# Mutations in an antibody Fv designed against a Streptomyces carrier domain

The target was a carrier domain-containing protein from Streptomyces.

Target sequence: MTTPDPELLAVVRRHLPELTEDTEITEDSPLAELGLDSMRAVDVLFDIEDTFGVSLPDAALRPDTFNSLGGLRAALEQARVSA

Starting Fv, with heavy (HC) and light (LC) chains each numbered sequentially: VH: EVQLVQSGAEVKKPGASVKVSCKASGYDLPYHPHYWVRQAPGQGLEWIGEILHGMNYLNFNEKFKSRATLTVDTSTSTAYLELSSLRSEDTAVYYCARKDGRAYWGQGTLVTVSS VL: DIQMTQSPSSLSASVGDRVTITCKASQNIGKSLAWFQQKPGKAPKGLIRSGDTLRSGVPSRFSGSGSGTDFTLTISSLQPEDFATYYCQQRVGGLFTFGQGTKVEIK

Backbone model:
């Protein structure tokens, strides 16, 4: 079981204000079921870019990138390597 | 290089519609969020709405939601804002912008609404 | 919705002055704040992204600071070309909102 990056988790949580601190989010948690709709996904996109100082690649700007923390982490790692 | 080139100035009568174009070059338009902002004479910046075509995402300032349409034509790499039921207070410079870019703003399109 | 309040609404300054403009968000926006410069008749120009990151080609006399709710744009030594209106913009909460602007005028 992979422990999520705390900074990435913090980004996602601030865009899901209905969640309580007791709600566990793991690498595989289905973010759509936790309330991450397409509007919030776009906000998460830009918050990640601001928080981590990167530009996400065009390939990451697809709905399946936002299915889970694992997807977001992979996109972030790709952005860091391509830089 | 990334460029956003907008259509020319328009003069319209109240009740008409206007369609402002924003031609993009230097990137894949459907995969970048674009937003539209206007500025009435002597006033601040007012956000109208945004589109991310590749994710079927549209979002509007509630003030404009009933009158504004945002579209993208991928074959011509052009984004469009259409604003209907124009009023004199819609007189403004209209800008398109790419959200993630530095200074990636179109040059602005003056729309004047007068009788 | 997240409200952005800039202070001051306007200021007068001389070439060489240190200028500080503040922007306050109504709730925590992390570092998701940008600063823009606009001269009359021109499109806005991005200065700062992510609260403190200078965009390419922007002079080093510009700097940004802050996170959460309180943000500051500083011009360390005002130049003649810096007389403009400055806007903050937040990118959290589903809506883009601009501060009302701060007009920097020559004294």
């Amino acid at each position: 079981m992979t422990t999520p990056d705390p900074e990435l988790l913090a980004v996602v949580r601030r865009h899901l204000p209905e969640l309580t601190e007791d709600t566990e989010i793991t690498e595989d948690s289905p973010l759509a079921e936790l309330g991450l709709d397409s509007m919030r996904a776009v906000d998460v996109l830009f918050d990640i870019e601001d928080t981590f100082g990167v530009s996400l690649p065009d390939a990451a700007l697809r709905p399946d990138t936002f299915n889970s923390l694992g997807g977001l982490r992979a996109a972030l790692e790709q952005a860091r390597v391509s830089a | 290089e990334v460029q956003l080139v907008q259509s020319g100035a328009e003069v319209k009568k109240p009740g008409a519609s206007v369609k402002v174009s924003c031609k993009a070059s230097g990137y894949d338009l459907p995969y970048h969020p674009h937003y539209w902002v206007r500025q009435a004479p002597g006033q601040g910046l007012e956000w109208i709405g945004e589109i991310l075509h590749g994710m079927n995402y549209l979002n509007f300032n509630e003030k404009f939601k009933s009158r504004a349409t945002l579209t993208v034509d991928t074959s011509t790499s052009t984004a469009y804002l259409e604003l209907s039921s124009l009023r004199s207070e819609d007189t403004a410079v209209y800008y398109c912008a790419r959200k993630d870019g530095r200074a990636y703003w179109g040059q602005g399109t003056l729309v004047t609404v007068s009788s | 919705d997240i409200q952005m309040t800039q202070s001051p609404s306007s200021l007068s300054a001389s070439v060489g002055d240190r200028v500080t403009i503040t922007c306050k968000a109504s709730q925590n926006i992390g570092k998701s704040l940008a600063w823009f410069q606009q001269k009359p008749g021109k499109a806005p120009k991005g200065l700062i992204r992510s609260g403190d990151t200078l965009r390419s080609g922007v002079p080093s006399r510009f700097s940004g600071s802050g996170s959460g709710t309180d943000f500051t744009l500083t011009i360390s030594s005002l130049q003649p070309e810096d007389f403009a209106t400055y806007y903050c913009q937040q990118r959290v909460g589903g809506l883009f909102t601009f501060g009302q602007g701060t007009k920097v005028e020559i004294k």

All structures and binding outcomes came from computational prediction, and none was measured.

## 1. LC S50E

LC S50E, in CDR-L2, was predicted to make the Fv a looser binder than the starting design, which served as the baseline. Neither was placed reliably on the target, so contacts could not explain the difference.

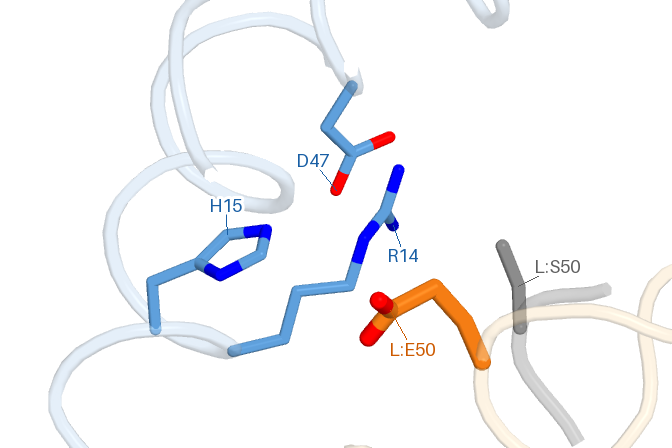
LC S50E is shown near target Arg14, His15 and Asp47, with the baseline overlaid on the variant's pose (old side chain gray, new orange, target blue). Only one of the repeated predictions is pictured each time, with dashes for its possible hydrogen bonds; the discussion ignores those that don't recur across predictions.

## 2. HC Y31K, HC E50P and LC S32L

These mutations in CDR-H1, CDR-H2 and CDR-L1 were evaluated together, and the prediction was unfavorable. The binding geometry remained uncertain, and the variant was dropped.

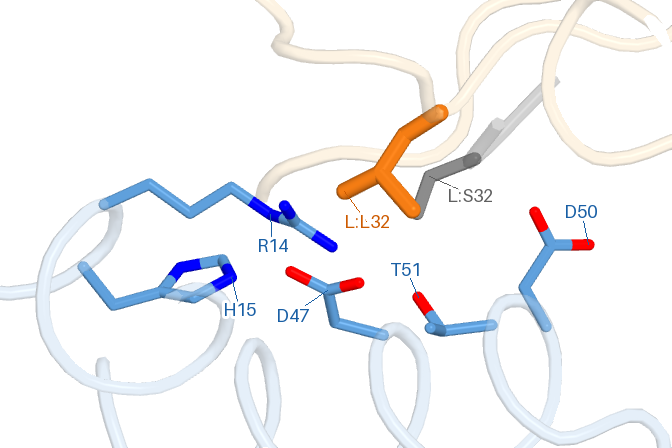
LC S32L is shown with target Arg14, His15, Asp47, Asp50 and Thr51.

## 3. LC V92R, G93R and G94I

This CDR-L3 variant was modelled to engage the target less strongly than the baseline did and was discarded. Added bulk and positive charge produced no dependable complex to interpret.

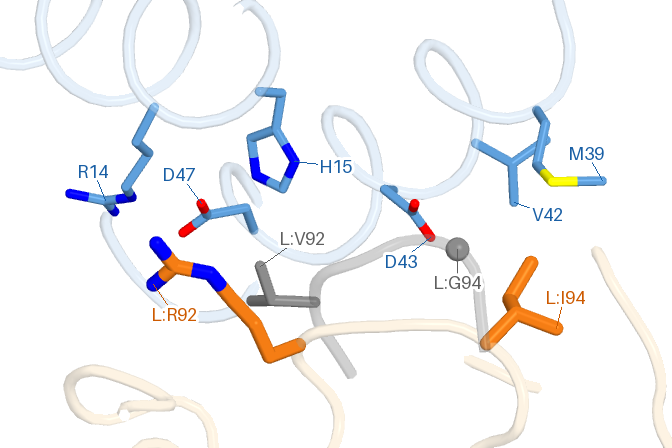
LC V92R and G94I are shown with target Arg14, His15, Met39, Val42, Asp43 and Asp47.

## 4. HC E50P and LC S50W

With these mutations in the second CDR of each chain, predicted affinity diminished. The Fv still lacked a defined orientation, and the starting design remained the baseline.

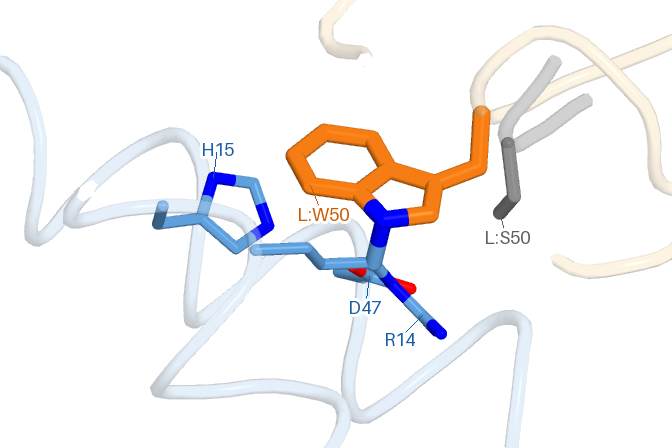
LC S50W is shown near target Arg14, His15 and Asp47, with the baseline overlaid on the variant's pose.

## 5. HC L52F and M55F

With two phenylalanines introduced into CDR-H2, the Fv was expected to bind far better, and this variant became the baseline. A credible complex emerged. HC Phe52 rested against target Val42, while HC Phe55 contacted target Ala41, Val42, Leu61, Arg62, Pro63 and Phe66 and made a backbone hydrogen bond to target Ser38. Rigid aromatic rings probably suited this largely hydrophobic patch between helices and a loop, although neither mutation was tested alone.

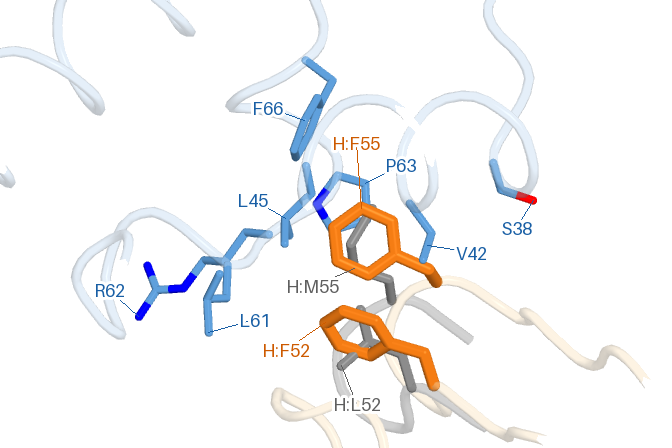
HC L52F and M55F are shown with target Ser38, Val42, Leu45, Leu61, Arg62, Pro63 and Phe66.

## 6. HC E50Y, LC S50R and LC R91V

Once these mutations were introduced, the Fv was predicted to be a far looser partner, and they were rejected. In the baseline, HC Glu50 and LC Arg91 (CDR-L3) lay against target Phe46, LC Arg91 formed a salt bridge with target Asp43, and LC Ser50 hydrogen-bonded to target Asp50. The variant could not be positioned reliably. Losing polar partners for this acidic helix may have contributed.

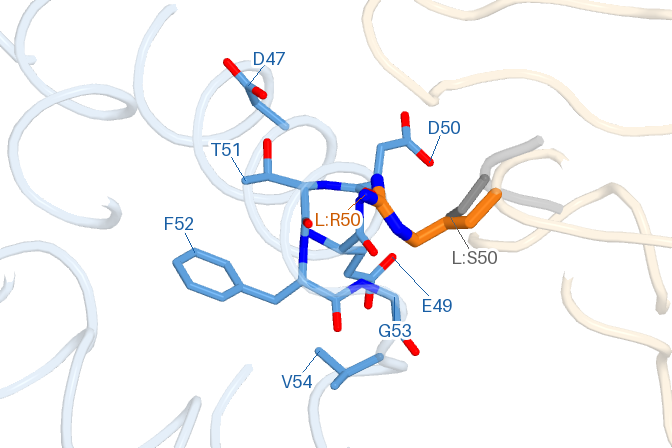
LC S50R is shown near target Asp47, Glu49, Asp50 and Val54, with the variant overlaid on the baseline's pose.

## 7. HC F52S, HC Y57R and LC S32K

According to the prediction, these mutations likely loosened binding, and the baseline was kept. HC Ser52 only grazed target Val42. HC Tyr57 (CDR-H2) had covered target Met39 and Val42; arginine kept the latter contact, hydrogen-bonded to the Met39 backbone and paired with target Asp43. LC Lys32 lost the serine's hydrogen bond to target Asp50. Gains elsewhere, including a salt bridge from HC Arg98 to target Asp58, apparently did not offset the lost rings and hydrogen bond.

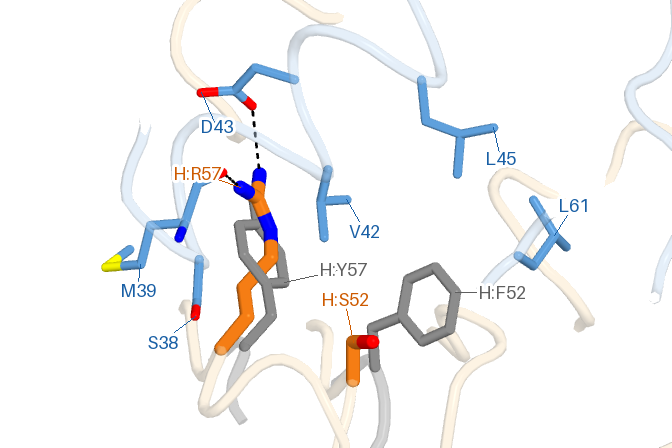
HC F52S and Y57R are shown with target Ser38, Met39, Val42, Asp43, Leu45 and Leu61.

## 8. HC P33L

HC P33L, in CDR-H1, was evaluated alone, and the computed effect was favorable, so it joined the baseline. Both proline and leucine contacted target Phe46. With no new partner to explain the gain, the longer, more flexible side chain may simply have fitted the ring better.

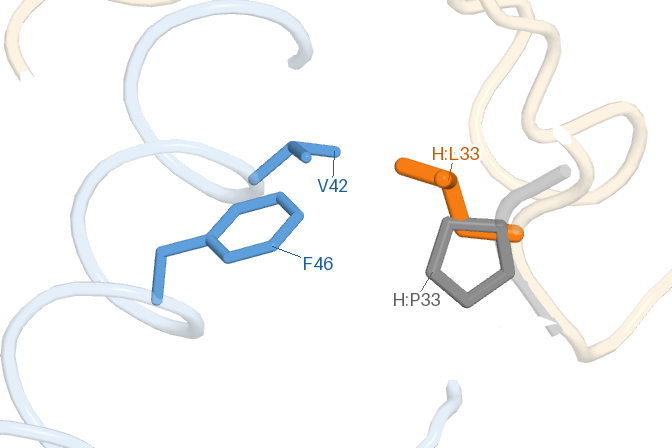
HC P33L is shown with target Val42 and Phe46.

## 9. LC R49L

The LC R49L framework variant was predicted to engage the target about as strongly as the baseline did and was not adopted. Arginine had lain against target Val54 and hydrogen-bonded to its backbone and to target Ser55, whereas leucine made no persistent contact. The salt bridge from HC Lys99 (CDR-H3) to target Glu49 also disappeared, suggesting that these interactions contributed little overall.

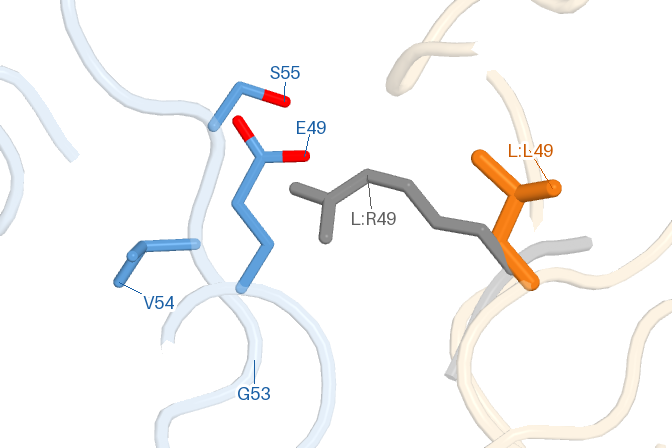
LC R49L is shown with target Glu49, Gly53, Val54 and Ser55.

## 10. HC L33V, F55Y and K99P

For this triple mutation, predicted affinity fell sharply, and the baseline stood. The Fv shifted: HC Val33 met target Val42 instead of Phe46, and HC Pro99 kept target Phe46 but lost the Glu49 salt bridge. HC Tyr55 retained target Pro63 and Phe66 and hydrogen-bonded to the Arg62 backbone, but left Ser38, Ala41, Val42 and Leu61. Its hydroxyl may have suited the hydrophobic patch poorly, although either accompanying mutation could have driven the loss.

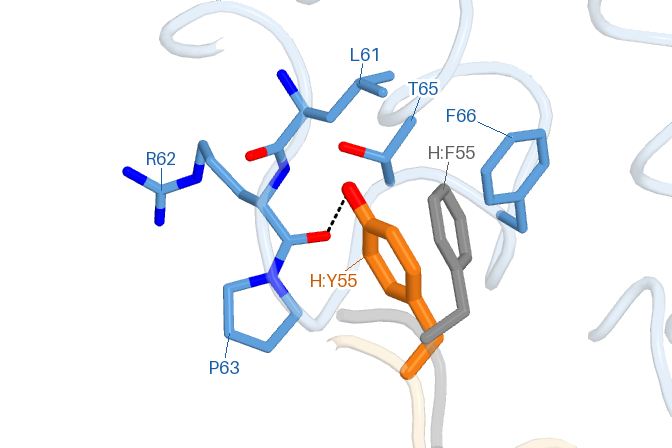
HC F55Y is shown near target Leu61, Arg62, Pro63 and Phe66, with the baseline overlaid on the variant's pose.

## 11. HC Y31N

With HC Y31N, the Fv was expected to bind about equally well, and tyrosine was retained. The ring had leaned on target Arg62, whereas asparagine only brushed target Leu61. HC Phe52 and Phe55 gained contacts with target Phe46 and Leu45, respectively, while the salt bridge to target Glu49 and packing against Val54 lapsed. The tyrosine therefore appeared dispensable.

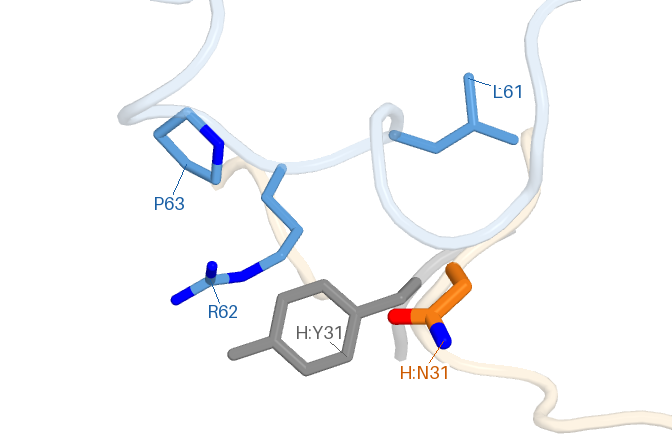
HC Y31N is shown with target Leu61, Arg62 and Pro63.

## 12. HC G54K, HC K99R and LC V92N

Carrying these mutations, the Fv was modelled as a much looser partner and was set aside. HC Lys54 and LC Asn92 made only glancing contacts, at positions that had scarcely engaged the target before. HC Arg99 stayed on target Phe46 but paired with Asp50 instead of Glu49. HC Phe55 lost its hydrogen bond to target Ser38 and its contact with Ala41, so disturbance of CDR-H2, perhaps from replacing the adjacent glycine, was one possible cause.

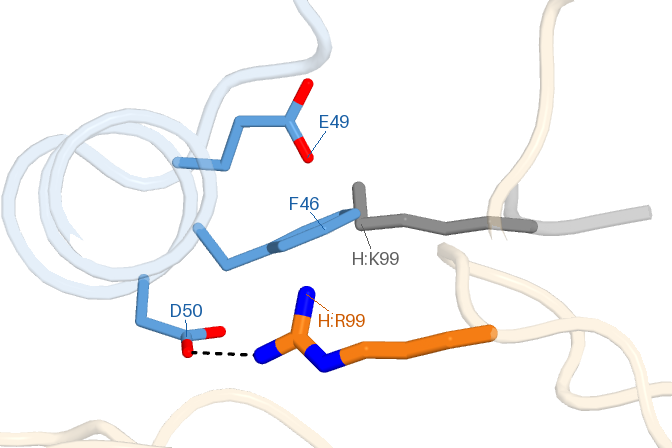
HC K99R is shown with target Phe46, Glu49 and Asp50.

## 13. HC L58T, LC S32R and LC F96H

These mutations were predicted to make a tighter binder, and all three entered the baseline. LC Ser32 had reached only target Asp50, whereas arginine formed salt bridges with target Asp43, Asp47 and Asp50 and hydrogen-bonded to the Asp43 backbone. LC Gly93 gained a backbone hydrogen bond to target Asp43, although HC Lys99 released target Glu49. Neither HC Thr58 (CDR-H2) nor LC His96 (CDR-L3) contacted the target consistently. Charge pairing along the acidic helix was thus a plausible explanation, but the arginine was not tested alone.

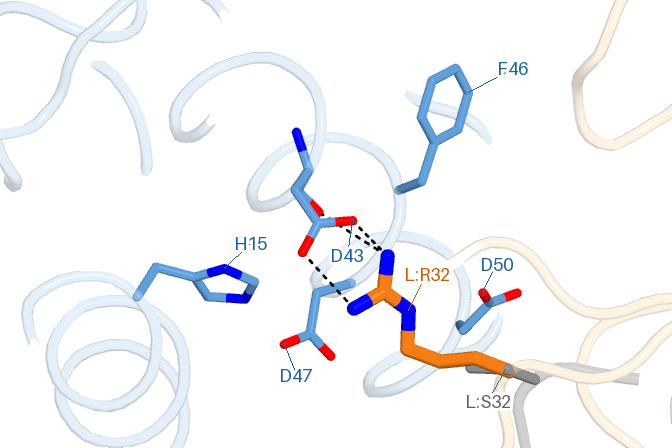
LC S32R is shown with target His15, Asp43, Phe46, Asp47 and Asp50.

## 14. HC L33D and LC R32Y

This pair was assessed, and the prediction was strongly unfavorable, leaving the baseline unchanged. HC Asp33 put a carboxylate where leucine had met target Phe46. LC Tyr32 hydrogen-bonded to target Asp47 and touched Asp50 but could not replace the salt bridges, and LC Arg91 and Gly93 lost their bonds to target Asp43. Both hydrophobic fit and charge pairing may have suffered.

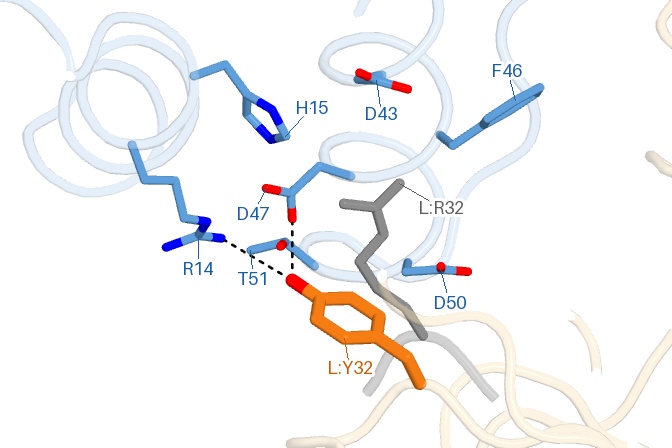
LC R32Y is shown with target His15, Asp43, Phe46, Asp47 and Asp50.

## 15. LC R49G and G93P

This variant was computed to engage the target far less strongly than the baseline did and was discarded. LC position 49 made only marginal contacts before and after. LC Pro93, which lacks an amide hydrogen, touched target Asp43 without glycine's backbone hydrogen bond, and LC Arg32 lost its bonds to the same aspartate. Since LC R49L had been tolerated, proline seemed the likelier cause, although a framework glycine could also have mattered.

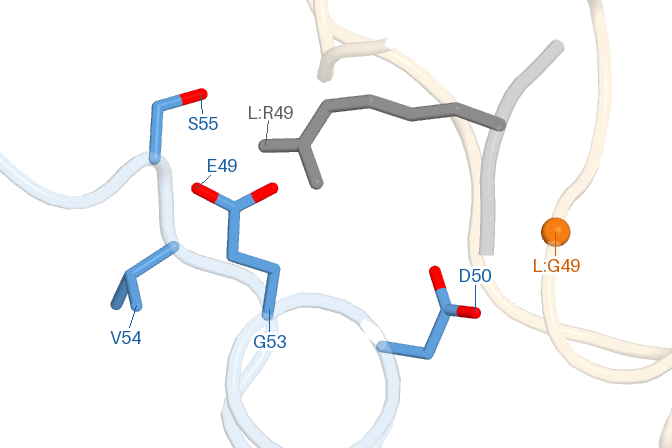
LC R49G is shown with target Glu49, Asp50, Gly53, Val54 and Ser55.

## 16. HC Y31N, HC K99R and LC R32Y

With this combination, predicted affinity was greatly diminished, and the baseline was kept. HC Asn31 gave up target Arg62, while HC Arg99 remained on target Phe46. LC Tyr32 exchanged the arginine's salt bridges for hydrogen bonds to target Arg14, His15 and Asp47. Bonds from LC Arg91 to target Asp43 and from HC Phe55 to target Ser38 also vanished. Lost charge pairing was a plausible cause, shared with variant 14, but neither variant isolated it.

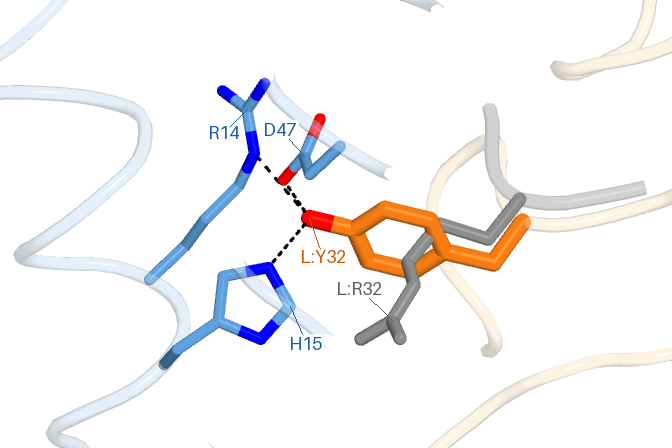
LC R32Y is shown near target Arg14, His15 and Asp47, with the baseline overlaid on the variant's pose.

## Final design and target preferences

Variant 13 was the best design, with predicted binding far better than at the start. It carried HC P33L, L52F, M55F and L58T, plus LC S32R and F96H, and its interface was modelled with confidence.

Final sequence: VH: EVQLVQSGAEVKKPGASVKVSCKASGYDLPYHLHYWVRQAPGQGLEWIGEIFHGFNYTNFNEKFKSRATLTVDTSTSTAYLELSSLRSEDTAVYYCARKDGRAYWGQGTLVTVSS VL: DIQMTQSPSSLSASVGDRVTITCKASQNIGKRLAWFQQKPGKAPKGLIRSGDTLRSGVPSRFSGSGSGTDFTLTISSLQPEDFATYYCQQRVGGLHTFGQGTKVEIK

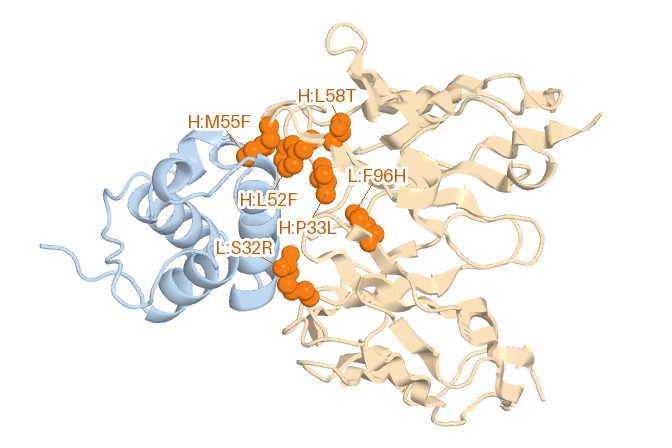
The final complex is shown with the target pale blue, the Fv pale orange and side chains differing from the start as orange spheres.

The predictions favored hydrophobic HC side chains: Phe52 and Phe55 on the target patch around Val42, Leu61 and Phe66, Tyr57 beside target Met39, and Leu33 against target Phe46. On the LC, they favored partners for the target's acidic helix: Arg32 spanning target Asp43, Asp47 and Asp50, Arg91 and the Gly93 backbone at target Asp43, and a small, polar Ser50 at target Asp50.

HC Tyr31 and LC Arg49 each tolerated a single replacement, and the salt bridge to target Glu49 appeared optional. Although tested only in combinations, the changes disfavored by the predictions included more polar residues at HC positions 33, 52 and 55, replacement of HC Gly54 or LC Gly93, and removal of LC Arg32 or Arg91.